Mutating a nanobody against a cyanobacterial nucleotidyltransferase

Target, a nucleotidyltransferase from Cyanophyceae: MRDYTERLKDIQEAITDIEKYAVRGEKAFFENELIQVWIIHHLQIIGEASSTIPESFTRLHSEIPWQDMKDFRNLVVHEYFRVNLDTVWSITQEEIPDLKQKINQILL

Starting nanobody, numbered sequentially along the chain: EVQLVESGGGVVQPGGSLRLSCVASRITDSSRMLAWYRQTPGNQRDWLATIFLSGKPTYADSVKGRFTVSRDNAKNTVYLQMNSLRPEDTALYYCRDELNGYWGQGTLVTVSS

Modelled complex:
């Protein structure tokens, strides 16, 4: 069994979980801290799963921005540092749909 | 430690163009997610654009169509091309490392006739 298949399914599931609340729209995202935390958490799951995929596989799929995804692990919200929510929202609208399509294509 | 150095600010007439640069130091992971902000006196810093390592950009509505962000990963540099400048664009422009929260020193842009 190829090790990366389970990690790709983890990413696929995390994308579904992000979409669950991102479809409520921009206003809901900026007004609801629970939606913000939910989305950031699942972006971090994508980042962690991406970090464990072997380089032998990621080199074959350069269409996926692997380092950008690994950086999702570093999206944090705490008292001294807060990621810009505009950037988080843009990720859900600009990056996630493209990533979804590419991951689905690989898993076919 | 991340060090960000902005440059390219100056005085320009309305309708003119400027290109700002932000050079990130060669500290591990310092340049992967960079953003541009601007600040007028007495106001908070306003987000303008973010660019990822892949080169994918996103923009605030206020600058869409007039400003373009790009990057040269070999030089660890991000650019902000500003076109059709207006007096309202007069501000101190900052580069920020969005992953680590570090700010540059800023570069002044003045748009006046």
């Amino acid at each position: 069994m190829r090790d990366y298949t389970e990690r790709l399914k983890d990413i696929q599931e995390a994308i579904t979980d992000i979409e669950k609340y991102a479809v409520r729209g921009e206003k809901a995202f900026f007004e609801n801290e629970l939606i913000q935390v939910w989305i950031i958490h699942h972006l971090q799951i994508i980042g962690e799963a991406s970090s464990t995929i072997p380089e032998s596989f990621t080199r074959l799929h350069s269409e996926i921005p692997w380092q950008d995804m690994k950086d999702f692990r570093n999206l944090v919200v705490h008292e001294y540092f807060r990621v810009n929510l505009d950037t988080v929202w843009s990720i859900t609208q600009e990056e996630i749909p493209d990533l979804k399509q590419k991951i689905n294509q690989i898993l076919l | 430690e991340v060090q960000l150095v902005e440059s390219g600010g100056g005085v320009v007439q309305p309708g003119g163009s400027l290109r700002l640069s932000c050079v990130a130091s060669r500290i591990t992971d310092s340049s992967r997610m960079l953003a541009w902000y601007r600040q007028t006196p007495g106001n908070q810093r306003d987000w303008l654009a973010t660019i990822f390592l892949s080169g994918k950009p996103t923009y605030a509505d206020s600058v869409k169509g007039r400003f373009t962000v790009s990057r040269d990963n070999a030089k660890n540099t991000v650019y902000l091309q500003m076109n059709s400048l207006r007096p309202e664009d007069t501000a101190l422009y900052y580069c920020r490392d969005e992953l680590n929260g570090y700010w540059g020193q800023g570069t002044l842009v003045t748009v006046s006739s």

Every structure and effect described here comes from computer prediction, and none has been measured.

1. Mutating the nanobody's arginine 32 to tyrosine and arginine 96 to lysine gives a candidate that ranks lower than the starting design. Arg32, in CDR1, rests against the target's Gln67 and forms a salt bridge with its Asp71, while Arg96 in CDR3 only grazes the surface. The candidate has no reliable binding pose. Tyrosine cannot supply that salt bridge, a plausible cause, though the two mutations cannot be separated.

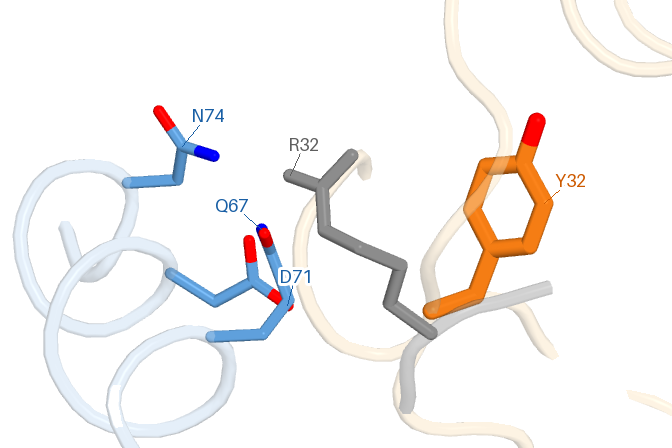
Arginine 32 to tyrosine beside target Gln67, Asp71 and Asn74, with the old side chain gray, the new one orange and target residues blue. The close-ups each come from a single predicted structure, whose polar contacts are dashed; a bond that most other predictions lack is treated as absent in the text.

2. Phenylalanine 52 to tyrosine, paired with glutamate 98 to leucine, also scores below the starting design. Phe52 in CDR2 lies against the target's Thr87, Ile91 and Glu95, whereas Glu98 in CDR3 makes only glancing contact. No dependable pose emerges, so it is unclear whether the added hydroxyl or the lost polar side chain is responsible.

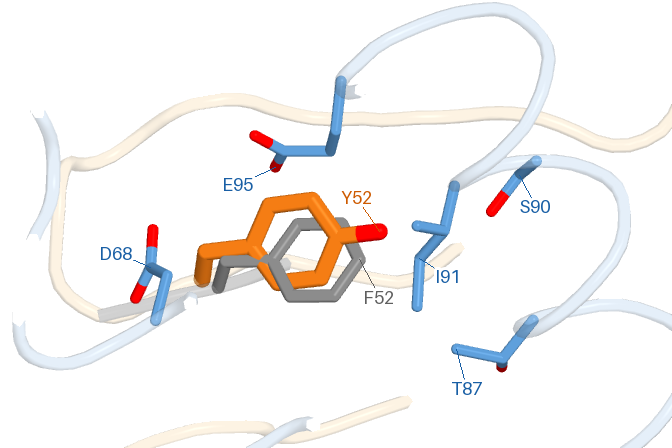
Phenylalanine 52 to tyrosine, with target Thr87, Ile91 and Glu95.

3. Phenylalanine 52 to methionine, on its own, is expected to enhance affinity. Met52 keeps the contacts with the target's Ile91 and Glu95 and exchanges Thr87 for Asp68. Elsewhere, the nanobody's Trp47 and Thr58 gain contacts with target Ser90, and Thr58 reaches Glu94. A flexible hydrophobic chain may let its neighbors settle more closely than a rigid ring does. This becomes the best design so far.

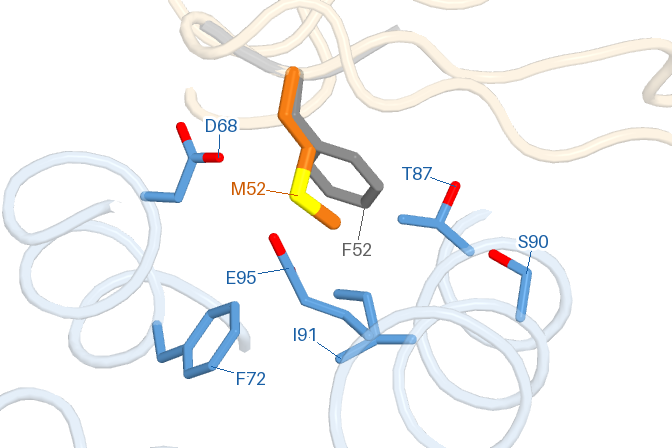
Phenylalanine 52 to methionine, with target Asp68, Thr87, Ile91 and Glu95.

4. With lysine 56 to arginine and threonine 58 to serine, both in CDR2, the candidate scores above the best design so far and replaces it. Arg56 retains lysine's hydrogen bond to the backbone of target Glu94 and its salt bridge with Asp98, and adds a bridge to Glu95. Its broad guanidinium group probably suits this acidic cluster, despite the target's Lys102 nearby. Ser58 still hydrogen-bonds to target Ser90 but loses threonine's packing. Neither mutation is tested alone.

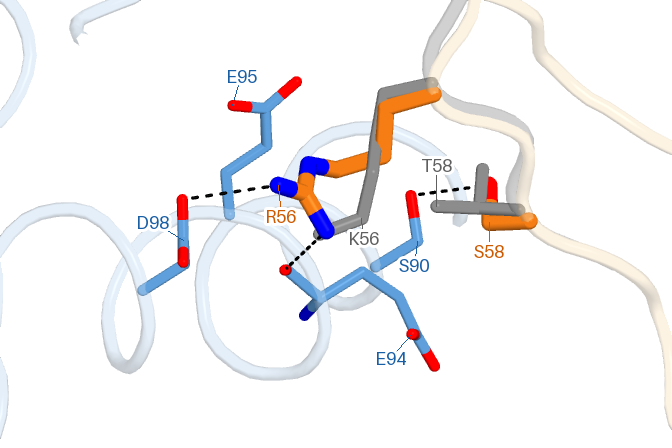
Lysine 56 to arginine and threonine 58 to serine, with target Ser90, Glu94, Glu95 and Asp98.

5. Combining methionine 33 to alanine with leucine 99 to valine is expected to reduce affinity sharply. Met33 in CDR1 only brushes the target's Thr87 and Ile91, while Leu99 in CDR3 lies against its Asp71 and makes a backbone hydrogen bond to its Arg82. Both replacements are smaller and might leave gaps, but the candidate cannot be placed with enough confidence to check.

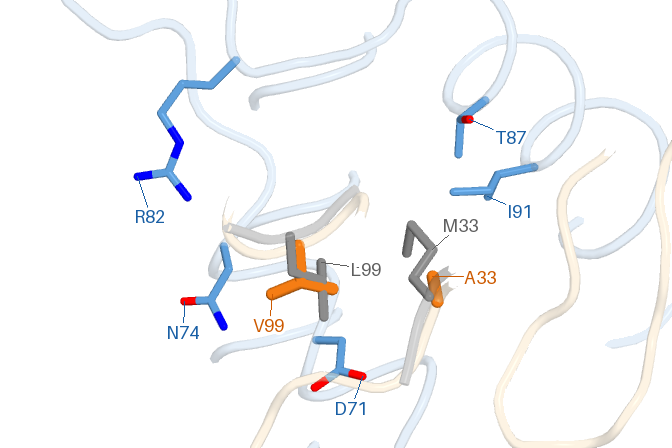
Leucine 99 to valine and methionine 33 to alanine, with target Asp71, Asn74, Thr87 and Ile91.

6. Leucine 53 to lysine plus arginine 96 to serine ranks far lower than the best design so far. Leu53 in CDR2 packs against target Gln67 and hydrogen-bonds through its backbone to Asp68, while Arg96 is marginal to the interface. Lysine might seem a natural partner for that aspartate, yet the pose becomes uncertain, leaving no contacts to explain the drop.

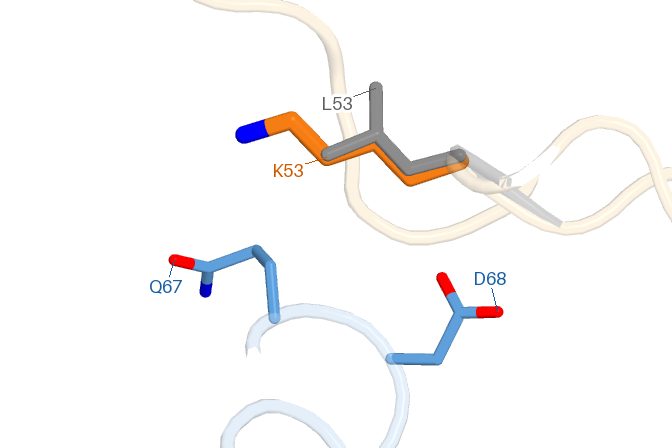
Leucine 53 to lysine, laid onto the earlier design's pose, with target Gln67 and Asp68.

7. The candidate carrying arginine 56 to glutamate and glycine 101 to tryptophan scores far below the best design so far. The salt bridges to target Glu95 and Asp98 disappear, and Glu56 puts a negative charge near the target's Glu94. Trp101 in CDR3 gains packing against target Phe81 and Arg82, but the charge reversal probably outweighs it.

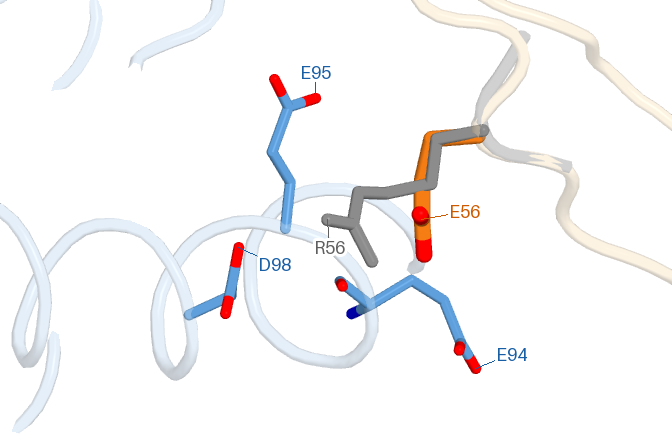
Arginine 56 to glutamate, with target Glu94, Glu95 and Asp98.

8. Leucine 34 to methionine and leucine 53 to tyrosine together are expected to enhance affinity, and both are kept. Residue 34 in CDR1 has no lasting target contact in either form, and Tyr53 repeats leucine's contacts with target Gln67 and Asp68. The gains are elsewhere: the nanobody's Met33 now meets target Leu75, and its Leu99 meets Asn74. This suggests a subtle resettling of the loops, which either mutation could cause.

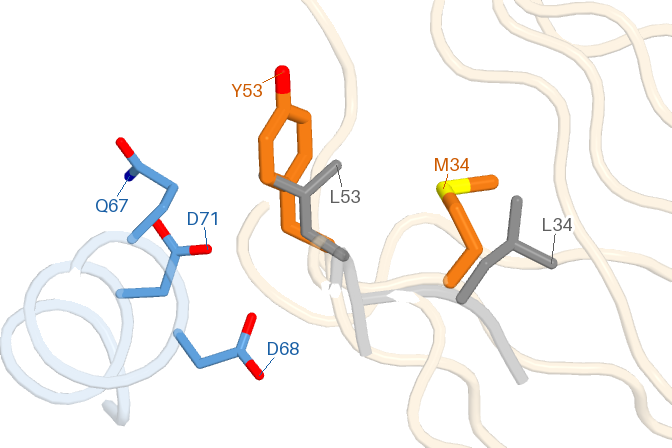
Leucine 53 to tyrosine and leucine 34 to methionine, with target Gln67, Asp68 and Asp71.

9. Serine 30 to glycine with serine 31 to isoleucine ranks higher again and becomes the best design so far. Neither CDR1 position touches the target consistently, before or after, so contacts do not explain the gain. An effect on the shape of the loop carrying Arg32 is possible.

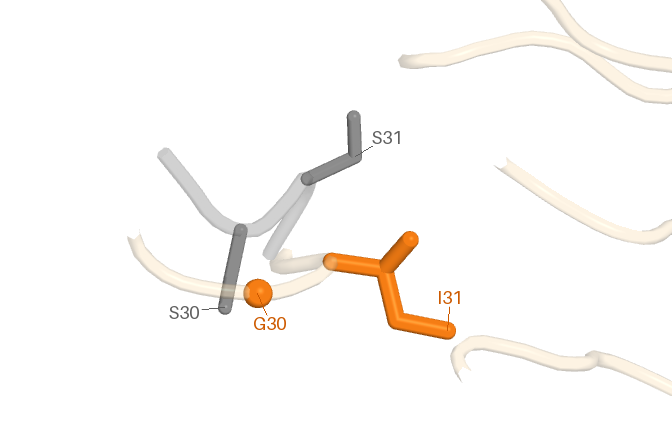
Serine 31 to isoleucine and serine 30 to glycine, with no target residue close enough to draw.

10. Changing arginine 56 to leucine and leucine 99 to aspartate is expected to reduce affinity greatly. Leu56 packs against the target's Ile91, Glu94 and Glu95 but cannot form the salt bridge with Asp98. Asp99 hydrogen-bonds to target Asn74 while bringing like charge close to Asp71. The pose shifts, and the nanobody's Tyr37 loses its hold on target Asn84. Both mutations appear to worsen the charge match.

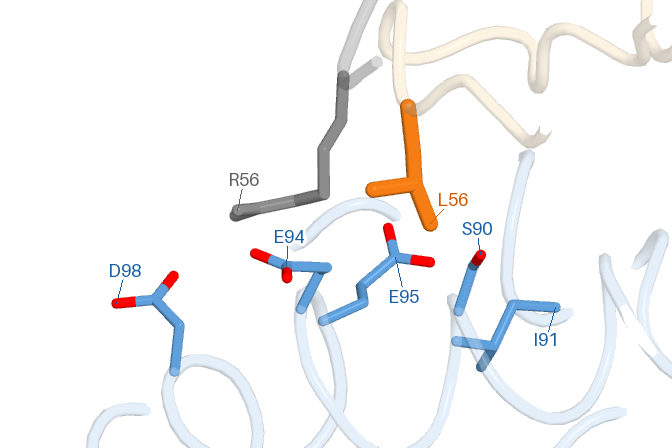
Arginine 56 to leucine, with target Ile91, Glu94, Glu95 and Asp98.

11. Threonine 50 to glutamate and methionine 52 to isoleucine yield a candidate that scores well below the best design so far, a large drop. In CDR2, Thr50 hydrogen-bonds to and rests on target Thr87, and Met52 touches Asp68 and Ile91. No trustworthy pose remains. A longer, charged residue at 50 or a branched one at 52 could each disturb this fit.

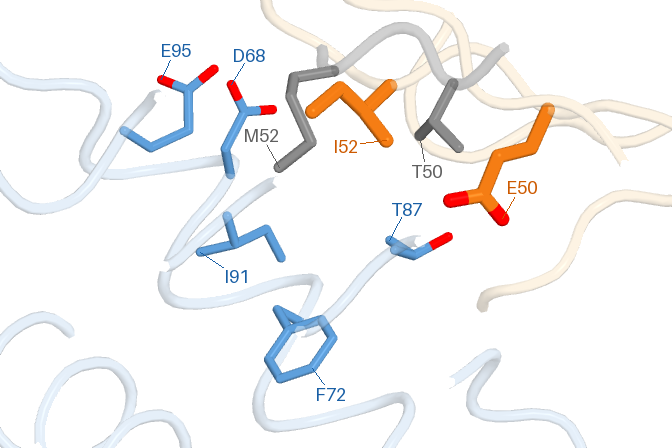
Methionine 52 to isoleucine and threonine 50 to glutamate, with target Asp68, Thr87 and Ile91.

12. Arginine 56 to phenylalanine together with leucine 99 to tyrosine ranks lower than the best design so far. Phe56 preserves packing against target Glu94 and Glu95 but gives up the Asp98 salt bridge. Tyr99 keeps leucine's contacts and adds hydrogen bonds to target Asn74 and Arg82. The missing bridge may cost more than these add, and new like-charge approaches, including nanobody Arg96 to target Arg82, could contribute.

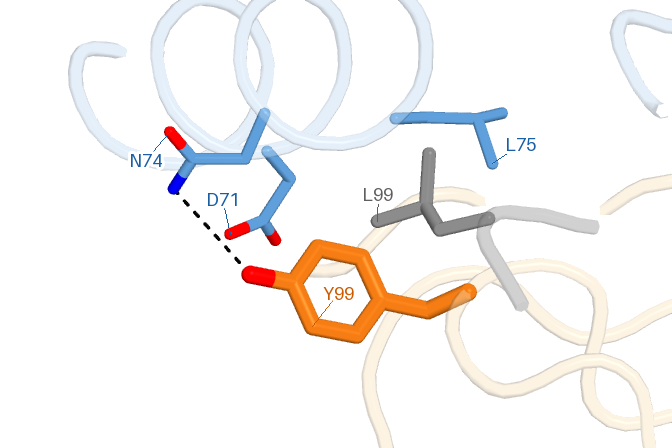
Leucine 99 to tyrosine, with target Asp71, Asn74 and Leu75.

13. For serine 58 to aspartate with leucine 99 to serine, the prediction is a large reduction in affinity. Asp58 loses the hydrogen bond to target Ser90 and sits near the negative charges of Glu94 and Glu95. Ser99 still touches target Asn74 but no longer Asp71. Repulsion and lost packing are both likely costs, even though nanobody Arg56 regains a salt bridge to Glu95.

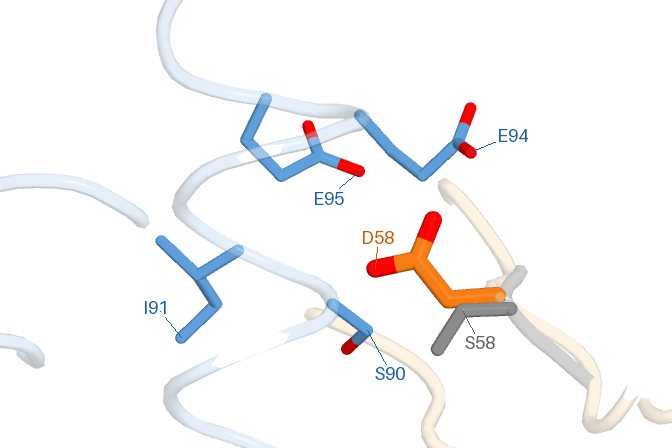
Serine 58 to aspartate, with target Ser90, Glu94 and Glu95.

14. Leucine 99 to proline alongside asparagine 100 to phenylalanine scores below the best design so far. Both new CDR3 residues contact target Asn74, where Asn100 had only skimmed Phe81. However, position 99 loses its contact with target Asp71, and the nanobody's Tyr37 stops packing against Asn84. Proline may be too short or too rigid to stand in for leucine.

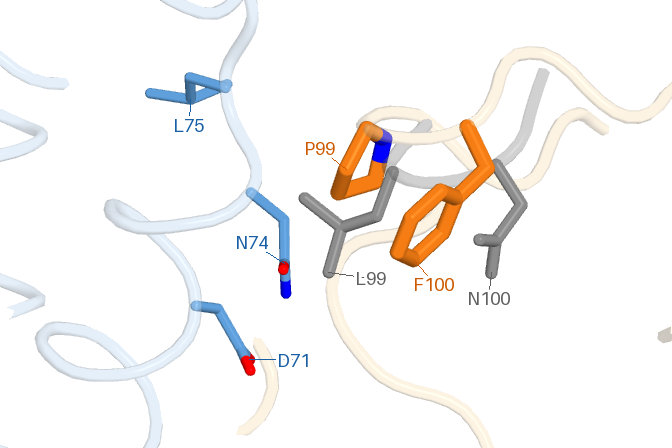
Leucine 99 to proline and asparagine 100 to phenylalanine, with target Asp71, Asn74 and Leu75.

15. Arginine 32 to glutamine and serine 54 to asparagine are expected to reduce affinity severely. Arg32 supplies the salt bridge to target Asp71, and Ser54 in CDR2 hydrogen-bonds to target Asp68 through both backbone and side chain. The candidate's pose is unresolved. Glutamine lacks the charge and asparagine is bulkier than serine, so both anchors may suffer.

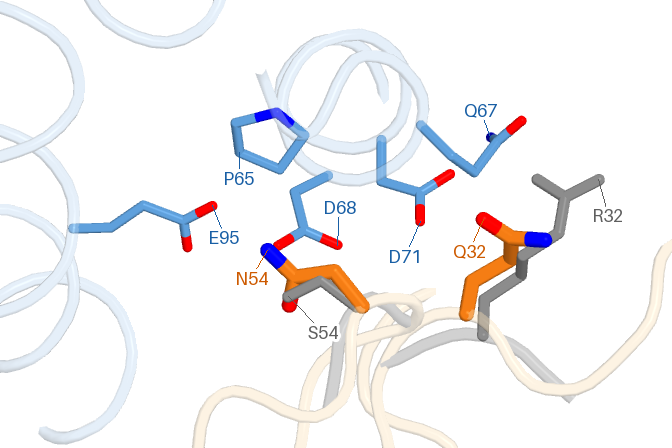
Arginine 32 to glutamine and serine 54 to asparagine, laid onto the earlier design's pose, with target Gln67, Asp68 and Asp71.

16. Serine 58 to leucine with glutamate 98 to glutamine ranks higher than the best design so far, and both mutations stay. Leu58 trades the hydrogen bond to target Ser90 for packing against Ser90 and Glu94. Gln98 hydrogen-bonds to target Thr87, which glutamate hardly reached. In the framework, Trp47 also bonds to Thr87, and Tyr37 moves from target Asn84 to Val83. Shedding a negative charge may help on this acidic surface, though the credit cannot be divided.

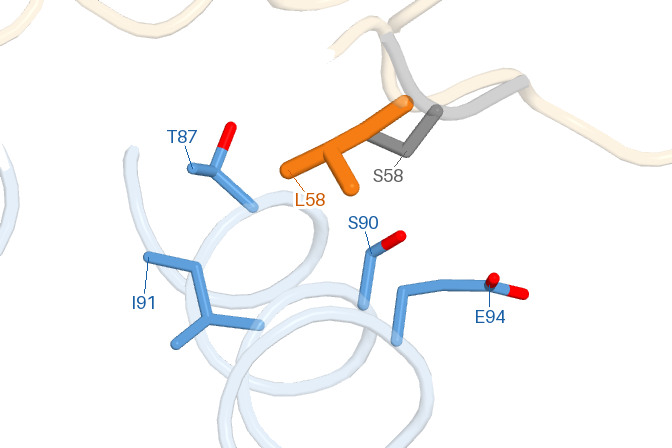
Serine 58 to leucine, with target Ser90, Ile91 and Glu94.

Candidate 16 is the best overall. It carries the mutations from candidates 3, 4, 8, 9 and 16, with leucine replacing the interim serine at 58. It ranks far higher than the starting design, and its interface is predicted with confidence.

Final nanobody: EVQLVESGGGVVQPGGSLRLSCVASRITDGIRMMAWYRQTPGNQRDWLATIMYSGRPLYADSVKGRFTVSRDNAKNTVYLQMNSLRPEDTALYYCRDQLNGYWGQGTLVTVSS

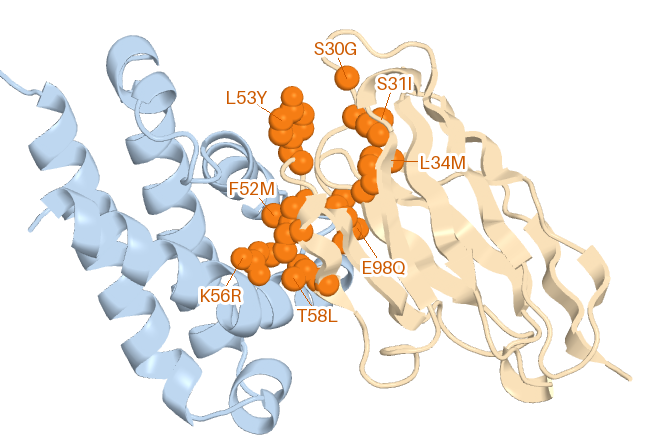
The whole final complex, with the target pale blue, the nanobody pale orange and side chains that differ from the start as orange spheres.

The predictions favor a binder that meets this largely helical, acidic face with well-placed positive charges: Arg32 against target Asp71, and Arg56 against the Glu94, Glu95 and Asp98 cluster. They also favor neutral hydrogen-bonding groups, with Ser54 at target Asp68, and Thr50, Gln98 and Trp47 around target Thr87.

Packing supplies the rest. The nanobody's flexible Met52, the only improvement isolated by a single mutation, lies against target Ile91. Tyr53 covers target Gln67, Met33 meets Leu75, Leu58 spans Ser90 and Glu94, and Leu99 rests on Asp71 and Asn74. At the target's Val83 and Asn84, the nanobody contributes Tyr37, Arg96 and Trp103.

The predictions argue against acidic side chains at nanobody positions 56, 58 and 99, and probably 50, and against removing the positive charge at 32 or 56. Every candidate that replaces Leu99 also ranks lower. All these losses involve paired mutations, so the warnings are inferences from the pattern.